# Reading a nanobody interface with an MmcQ/YjbR family protein

The starting design is a 114-residue nanobody modelled against a mostly helical patch on an MmcQ/YjbR family DNA-binding protein from Acidobacteriaceae.

Target: MDAERARAFLLKMPHVVETLQWGNNLVFWVGDKAIGGKMFVLIDLDRGDKAIVSYAAGPERYGELLELDGLIPAPYMARIFWVAAGHWGAHKDSDWERELTAAYELTMRKLPPKVVRVLALPAAERKRVVAAARKAAKAKR

Starting nanobody: QVQLVETGGGLVQPGGSLRLSCTASGFTFSLYLMTWYRQAPGKQRELVAVIYGDGSRTNYTDSVRGRFTISRDNTKNMVYLQMNSLKPEDTAVYYCNVDSRDSWGQGTQVTVSS

Computed backbone of the complex, before any changes:
């Protein structure tokens, strides 16, 4: 696994939005940020010393995952049960796909009902709602 | 190629029940929100129910809450809508949908007579 392959895998999942934030960090959301979507994966393209990829593990699996070699509490996100890996060798490719999918599913379950109702709209209407939300957010900045 | 096929509609008396089924193919079913919509003559298509990919949570429009139940079987790629206590206002063509696609199938007609 590497950053390019992980990115390609993540973007195939429904309603995944990618942003570039905090310098050179790829942040992946379930649902657009402007409608209240939630982050579930962060990839540090500058290859940080301790965490190159962080993901939502959840309270049930957080402790077990931290027992594995190469996994640590995610910087700044440990209190919300995120883990991080310092290298892609912390999991083999099939395990990475399983872990990133679990992070997606966990995060989908946490979405507020109002966000889910936007995601369930027909595509043309959803696009209009998201565009309006993005304009409103930009106007407040 | 995503395909969605709705079945189970029919003519039923007020107070009756129907169970709609939706067979899905062409995608990783368990990742996707699945929805039921309905469209009555001369009205816009409206959301009826949503079920999360793992089936853990559901949501309903107010007019059907407590009467309709959405469920899914991820091993069979099926979504269901159990409709109880049917009313004439429930008369519509019912559609299932995935990922809120712009393309819709034929739907299944539910008619609740007088």
């Amino acid at each position: 696994m590497d950053a390019e392959r992980a990115r390609a895998f993540l973007l195939k999942m429904p309603h995944v939005v990618e942003t570039l934030q905090w310098g050179n960090n790829l942040v992946f959301w379930v649902g657009d940020k402007a409608i209240g979507g939630k982050m579930f994966v962060l990839i540090d393209l500058d290859r940080g010393d301790k965490a190159i990829v962080s993901y939502a593990a959840g309270p049930e699996r957080y402790g077990e995952l931290l027992e594995l070699d190469g996994l640590i509490p995610a910087p700044y996100m440990a209190r919300i049960f995120w883990v991080a890996a310092g290298h892609w060798g912390a999991h083999k490719d099939s395990d990475w796909e399983r872990e990133l999918t679990a992070a997606y599913e966990l995060t989908m379950r946490k979405l507020p009902p109002k966000v889910v109702r936007v995601l369930a709209l027909p595509a043309a209407e959803r696009k209009r709602v998201v565009a309006a939300a993005r304009k409103a957010a930009k106007a407040k900045r | 190629q995503v395909q969605l096929v709705e079945t189970g509609g029919g003519l039923v008396q007020p107070g009756g029940s129907l169970r709609l089924s939706c067979t899905a193919s062409g995608f990783t079913f368990s990742l996707y929100l699945m929805t039921w919509y309905r469209q009555a003559p001369g009205k816009q298509r409206e959301l009826v129910a949503v079920i999360y990919g793992d089936g853990s949570r559901t949501n309903y429009t107010d007019s059907v809450r407590g009467r309709f139940t959405i469920s899914r079987d991820n091993t069979k790629n099926m979504v269901y809508l159990q409709m109880n206590s049917l009313k004439p206002e429930d008369t519509a063509v019912y559609y299932c949908n995935v990922d809120s696609r712009d393309s819709w199938g034929q739907g299944t007609q539910v008619t609740v007579s007088s």

Numbering is sequential along each chain, without an antibody scheme. CDR1 reaches target P14, M108, V116 and A120, CDR2 gathers around target R109, and CDR3 meets target H15 and L119 to A124. All structures and binding effects here are computed predictions, not experimental findings.

Each trial makes substitutions in the parent sequence, the best nanobody so far.

## Trial 1: Y52A and S56G

In CDR2, Y52 rests against target M108, R109 and V116, while S56 grazes R109. Is this pair a predicted gain, loss or wash?

Result: A loss. The model cannot place the variant reliably. Removing the large ring may cost packing, though the substitutions are not separated.

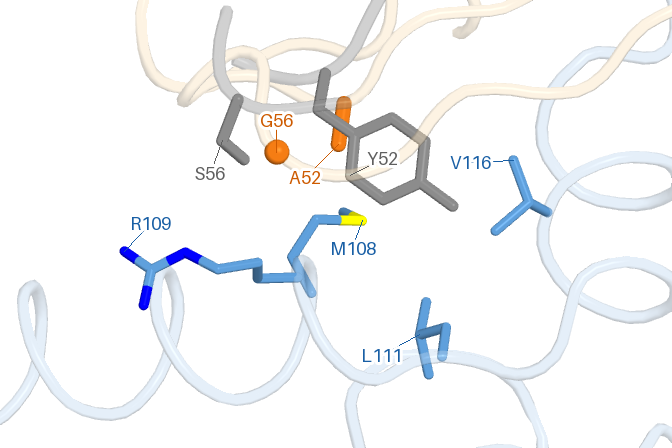
Y52A and S56G near target M108, R109 and V116, with old side chains gray, new ones orange and target residues blue. Each close-up shows one of several predicted models, with close polar atoms joined by dashes; a bond that most other predictions lack is treated as absent in the text.

## Trial 2: Y32M and T35M

In CDR1, Y32 lies against target P14, and T35 against target A120. Is predicted binding worse or better with two methionines?

Result: Worse. No dependable pose emerges, and either substitution could be responsible.

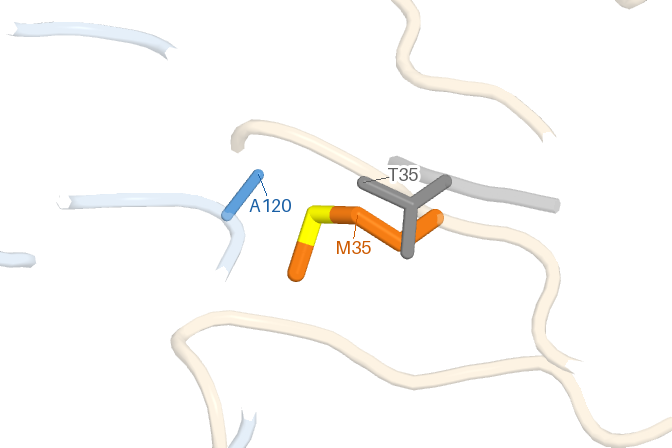
T35M beside target A120.

## Trial 3: L33A

L33 contacts target M108 and V116. How does alanine stack up against the parent sequence in predicted binding?

Result: Behind it. The pose becomes uncertain, plausibly because a methyl group cannot fill this hydrophobic site.

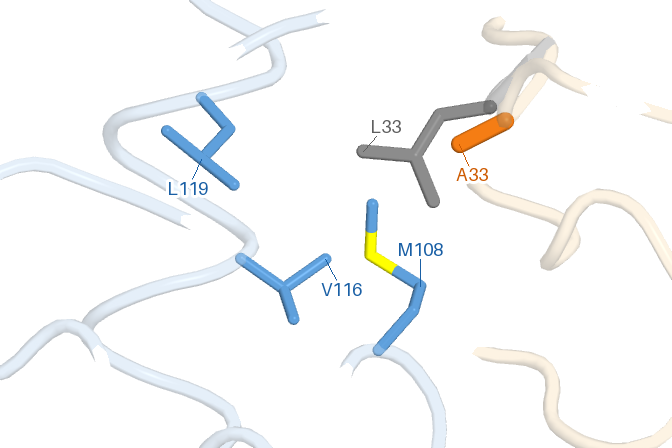
L33A, overlaid on the earlier pose, near target M108, V116 and L119.

## Trial 4: S30R and L33I

S30 has no consistent partner, while L33 sits on target M108 and V116. Does the model see a gain, loss or wash?

Result: A gain, and this becomes the parent sequence. R30 forms a salt bridge with target E105, and I33 adds target L119 to the packing. Binder Y52 leaves M108 but, like binder R57, hydrogen-bonds to the target L111 backbone. Charge pairing and hydrophobic fit may both contribute.

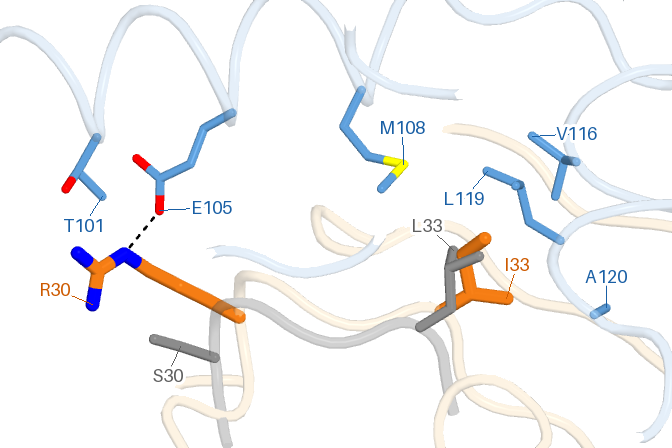
S30R and L33I near target E105, M108, V116 and L119.

## Trial 5: Y32F and S100E

Y32 touches target P14. In CDR3, S100 hydrogen-bonds to the target backbone at A120, L121 and A123. Do these substitutions make modelled binding worse or better?

Result: Worse, with no trustworthy pose. Glutamate may crowd the backbone, or the tyrosine hydroxyl may matter.

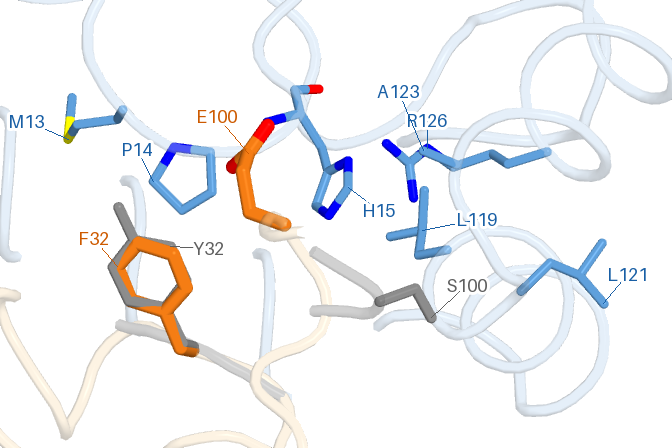
Y32F and S100E, overlaid on the earlier pose, near target P14, L121 and A123.

## Trial 6: Y32K

Lysine replaces the ring lying on target P14. Where does predicted binding stand against the parent sequence?

Result: Far behind it. The model finds no convincing placement. Aromatic rings pack well on proline, and a flexible, charged chain probably cannot reproduce that fit.

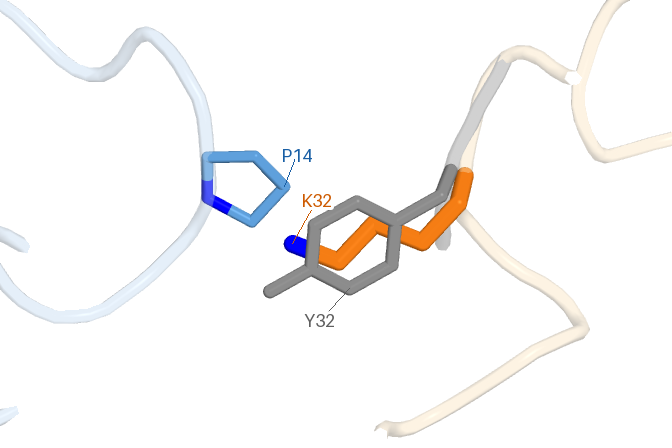
Y32K, overlaid on the earlier pose, beside target P14.

## Trial 7: S100G

S100 nestles against target A120 to A123, bonding to their backbone. Is glycine a predicted gain, loss or wash?

Result: A large loss, leaving the pose unresolved. This parent sequence may depend on the serine's hydrogen bonds to hold CDR3 in place.

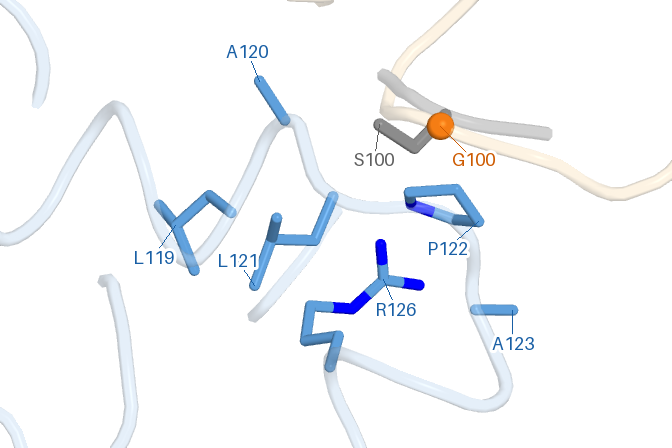
S100G near target A120, L121, P122 and A123.

## Trial 8: N59D

In CDR2, N59 only brushes target P113 and R117. Is computed binding worse or better with aspartate?

Result: Much better, giving a new parent sequence. D59 forms a salt bridge with R117. Since the side chain keeps nearly the same shape, the negative charge is the likely cause.

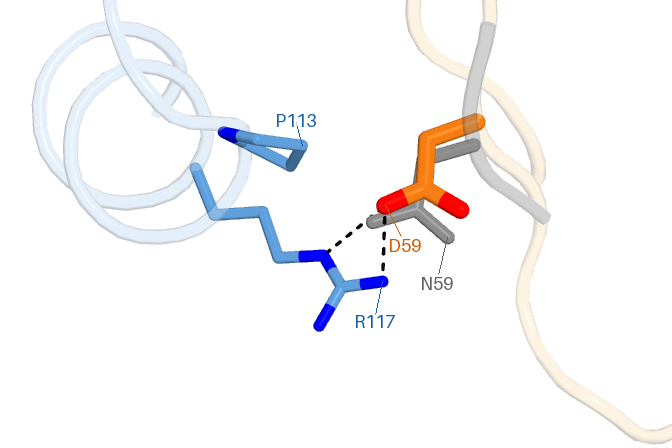
N59D near target P113 and R117.

## Trial 9: S100G

With D59 present, S100 merely skims target R126. How does glycine now compare with the parent sequence in predicted binding?

Result: Roughly level, so serine stays. G100 makes a backbone hydrogen bond with target A123. Unlike in trial 7, the serine has little to lose, perhaps because D59 now steadies the complex.

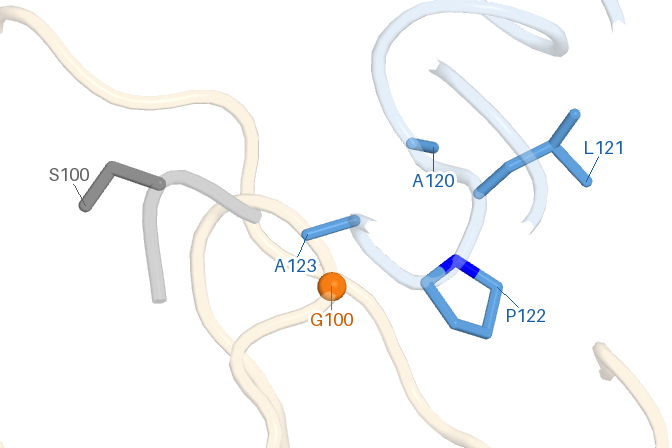
S100G near target A120 to A123, with the old binder overlaid on the new pose.

## Trial 10: V50S

V50 in CDR2 presses on target A120. Does serine bring a computed gain, loss or wash?

Result: A large loss. No reliable pose remains. A small polar side chain probably covers the alanine's methyl group poorly.

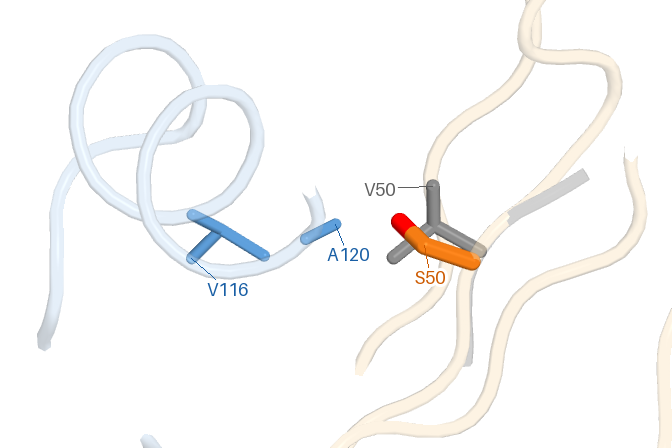
V50S near target V116 and A120.

## Trial 11: L31I and D99N

L31 touches target P14, Y104 and E105, while D99 hydrogen-bonds to target H15. Is predicted binding worse or better with this pair?

Result: Much worse, and the placement is uncertain. Altered branching or lost charge could explain it, so even conservative substitutions carry risk.

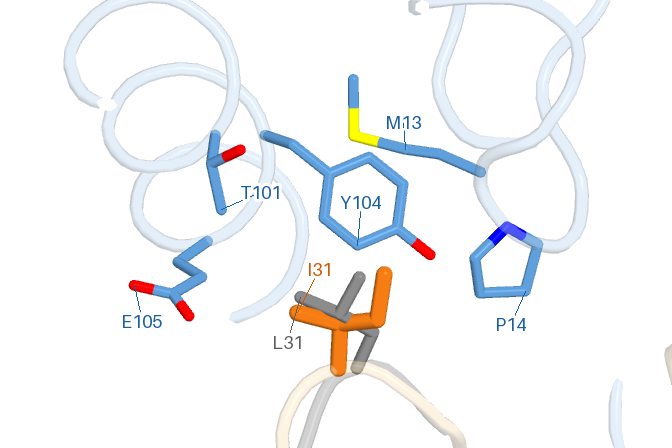
L31I near target P14, Y104 and E105.

## Trial 12: Y52N and D99S

Y52 contacts target R109, V116 and the L111 backbone, and D99 bonds to target H15. How does the variant's modelled binding compare with the parent sequence's?

Result: About level, so neither is kept. N52 lies against target M108 and V116, bonding to the M108 backbone, while S99 bonds to the target L119 backbone. New contacts may offset those lost.

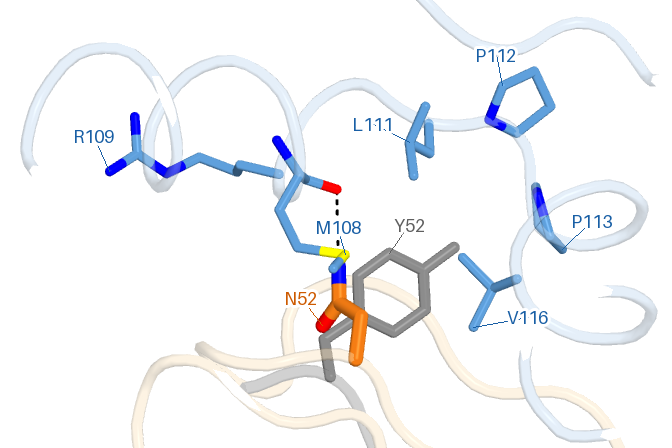
Y52N near target M108, R109, L111 and V116.

## Trial 13: Y52N and S100G

Y52 again starts on target R109, L111 and V116, with S100 just reaching target R126. Is this combination a predicted gain, loss or wash?

Result: A gain, and both enter the parent sequence. N52 sits on target M108 and V116, and G100 lightly touches target A120 to A123. Binder I33 gains target A120, and binder V50 gains target R117. Smaller residues may allow closer seating, but glycine alone was neutral and asparagine is untested alone.

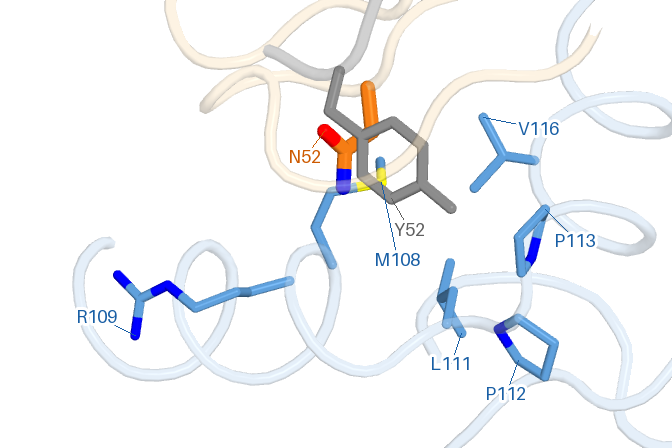
Y52N among target M108, R109 and V116.

## Trial 14: I33L and G100S

I33 spans target M108, V116, L119 and A120, while G100 grazes target A120 to A123. Is predicted binding worse or better with the original residues?

Result: Much worse. S100 regains its bonds to the target backbone, but L33 keeps only L119, and binder N52 loses V116. Hydrophobic packing may outweigh those hydrogen bonds, though neither substitution is isolated.

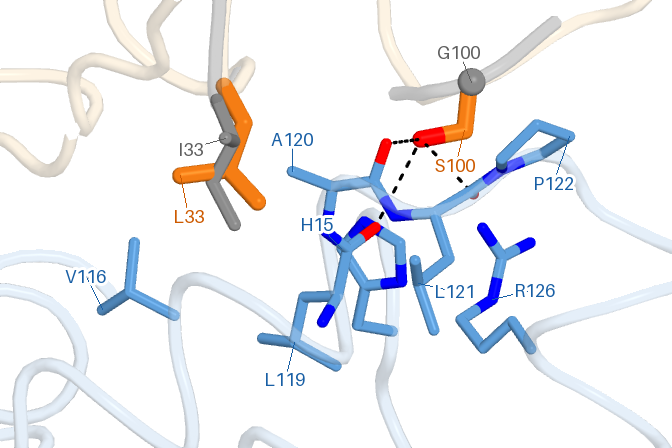
I33L and G100S near target V116, L119, A120 and L121.

## Trial 15: Y32I

Y32 still leans on target P14. How does isoleucine fare against the parent sequence in computed binding?

Result: Far behind it. I32 also contacts P14, and binder D54 loses its packing on target R109. These contacts do not explain so large a drop, though tyrosine may also support the loop's shape.

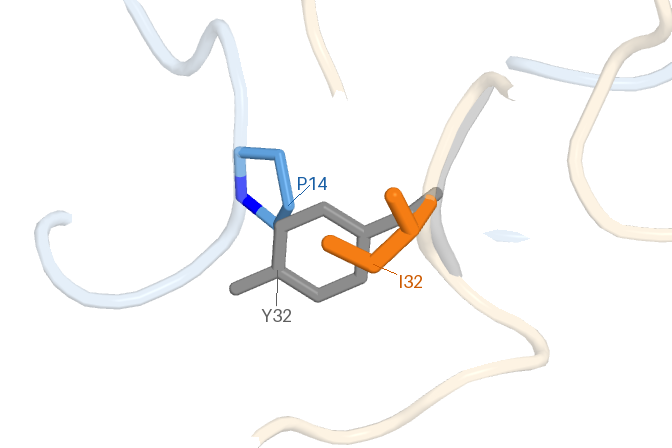
Y32I beside target P14.

## Trial 16: Y32D and T58R

Y32 covers target P14, while T58 in CDR2 skims target P113. Do two charged residues give a modelled gain, loss or wash?

Result: A loss. D32 hardly reaches P14, and R58 still only skims P113. Losing the ring would fit the earlier trials, but R58's share is unknown.

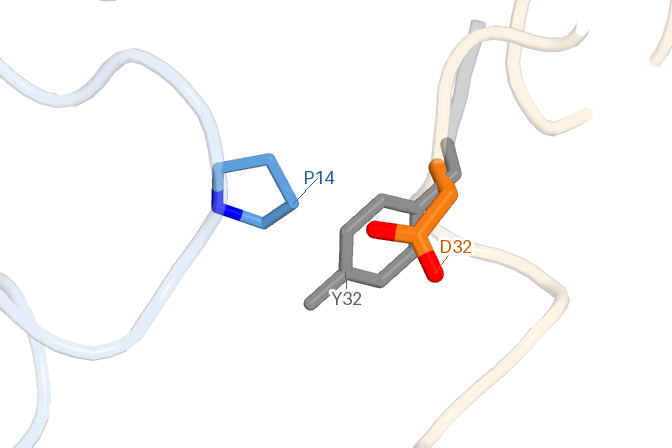
Y32D beside target P14.

## Trial 17: D59Q

D59 forms a salt bridge with target R117. Is predicted binding worse or better with glutamine?

Result: Much worse. Q59 hydrogen-bonds to R117 and the target P113 backbone, but binder N52 loses target M108 and V116. As with asparagine, a neutral amide seems a poor stand-in for the charge.

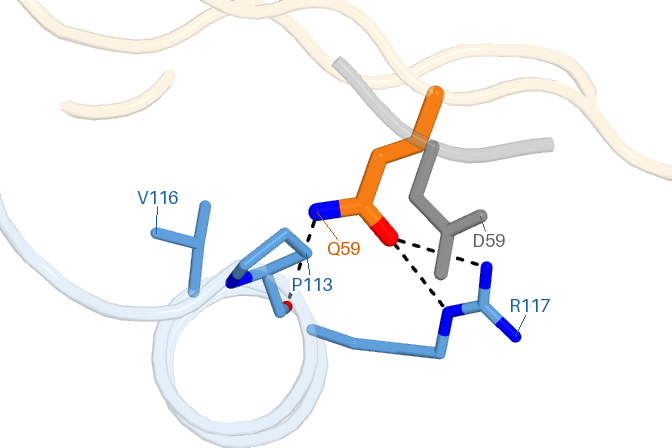
D59Q near target P113, V116 and R117.

## The final design

The best design comes from trial 13 and carries S30R, L33I, Y52N, N59D and S100G. Its interface is confidently modelled, and its predicted binding is far better than the starting design's.

Final nanobody: QVQLVETGGGLVQPGGSLRLSCTASGFTFRLYIMTWYRQAPGKQRELVAVINGDGSRTDYTDSVRGRFTISRDNTKNMVYLQMNSLKPEDTAVYYCNVDGRDSWGQGTQVTVSS

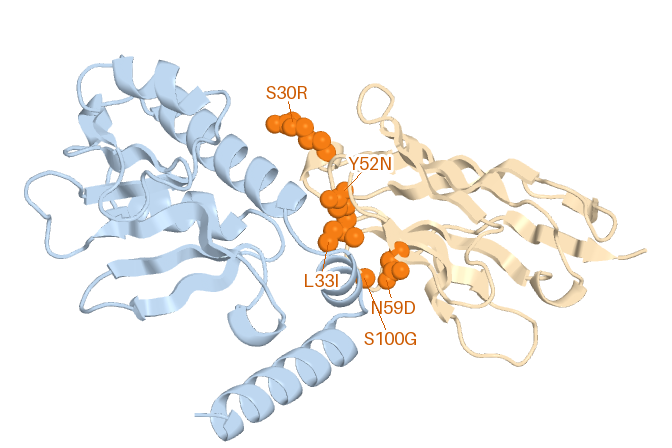
The final complex, with the target pale blue, the binder pale orange and side chains that differ from the start as orange spheres.

## What this target wants

The predictions favor a hydrophobic center bordered by complementary charges. Binder I33 and V50 together cover target M108, V116, L119 and A120, while binder L31 and Y32 meet target P14. The clearest charge preference is aspartate at binder position 59, facing target R117. Binder R30 and D54 also pair with target E105 and R109, although neither is tested alone.

Small residues at binder positions 52 and 100, asparagine and glycine, are favored together once D59 is present. The predictions argue against shrinking binder positions 33 or 50, neutralizing position 59, or replacing Y32, since every variant lacking that tyrosine falls behind.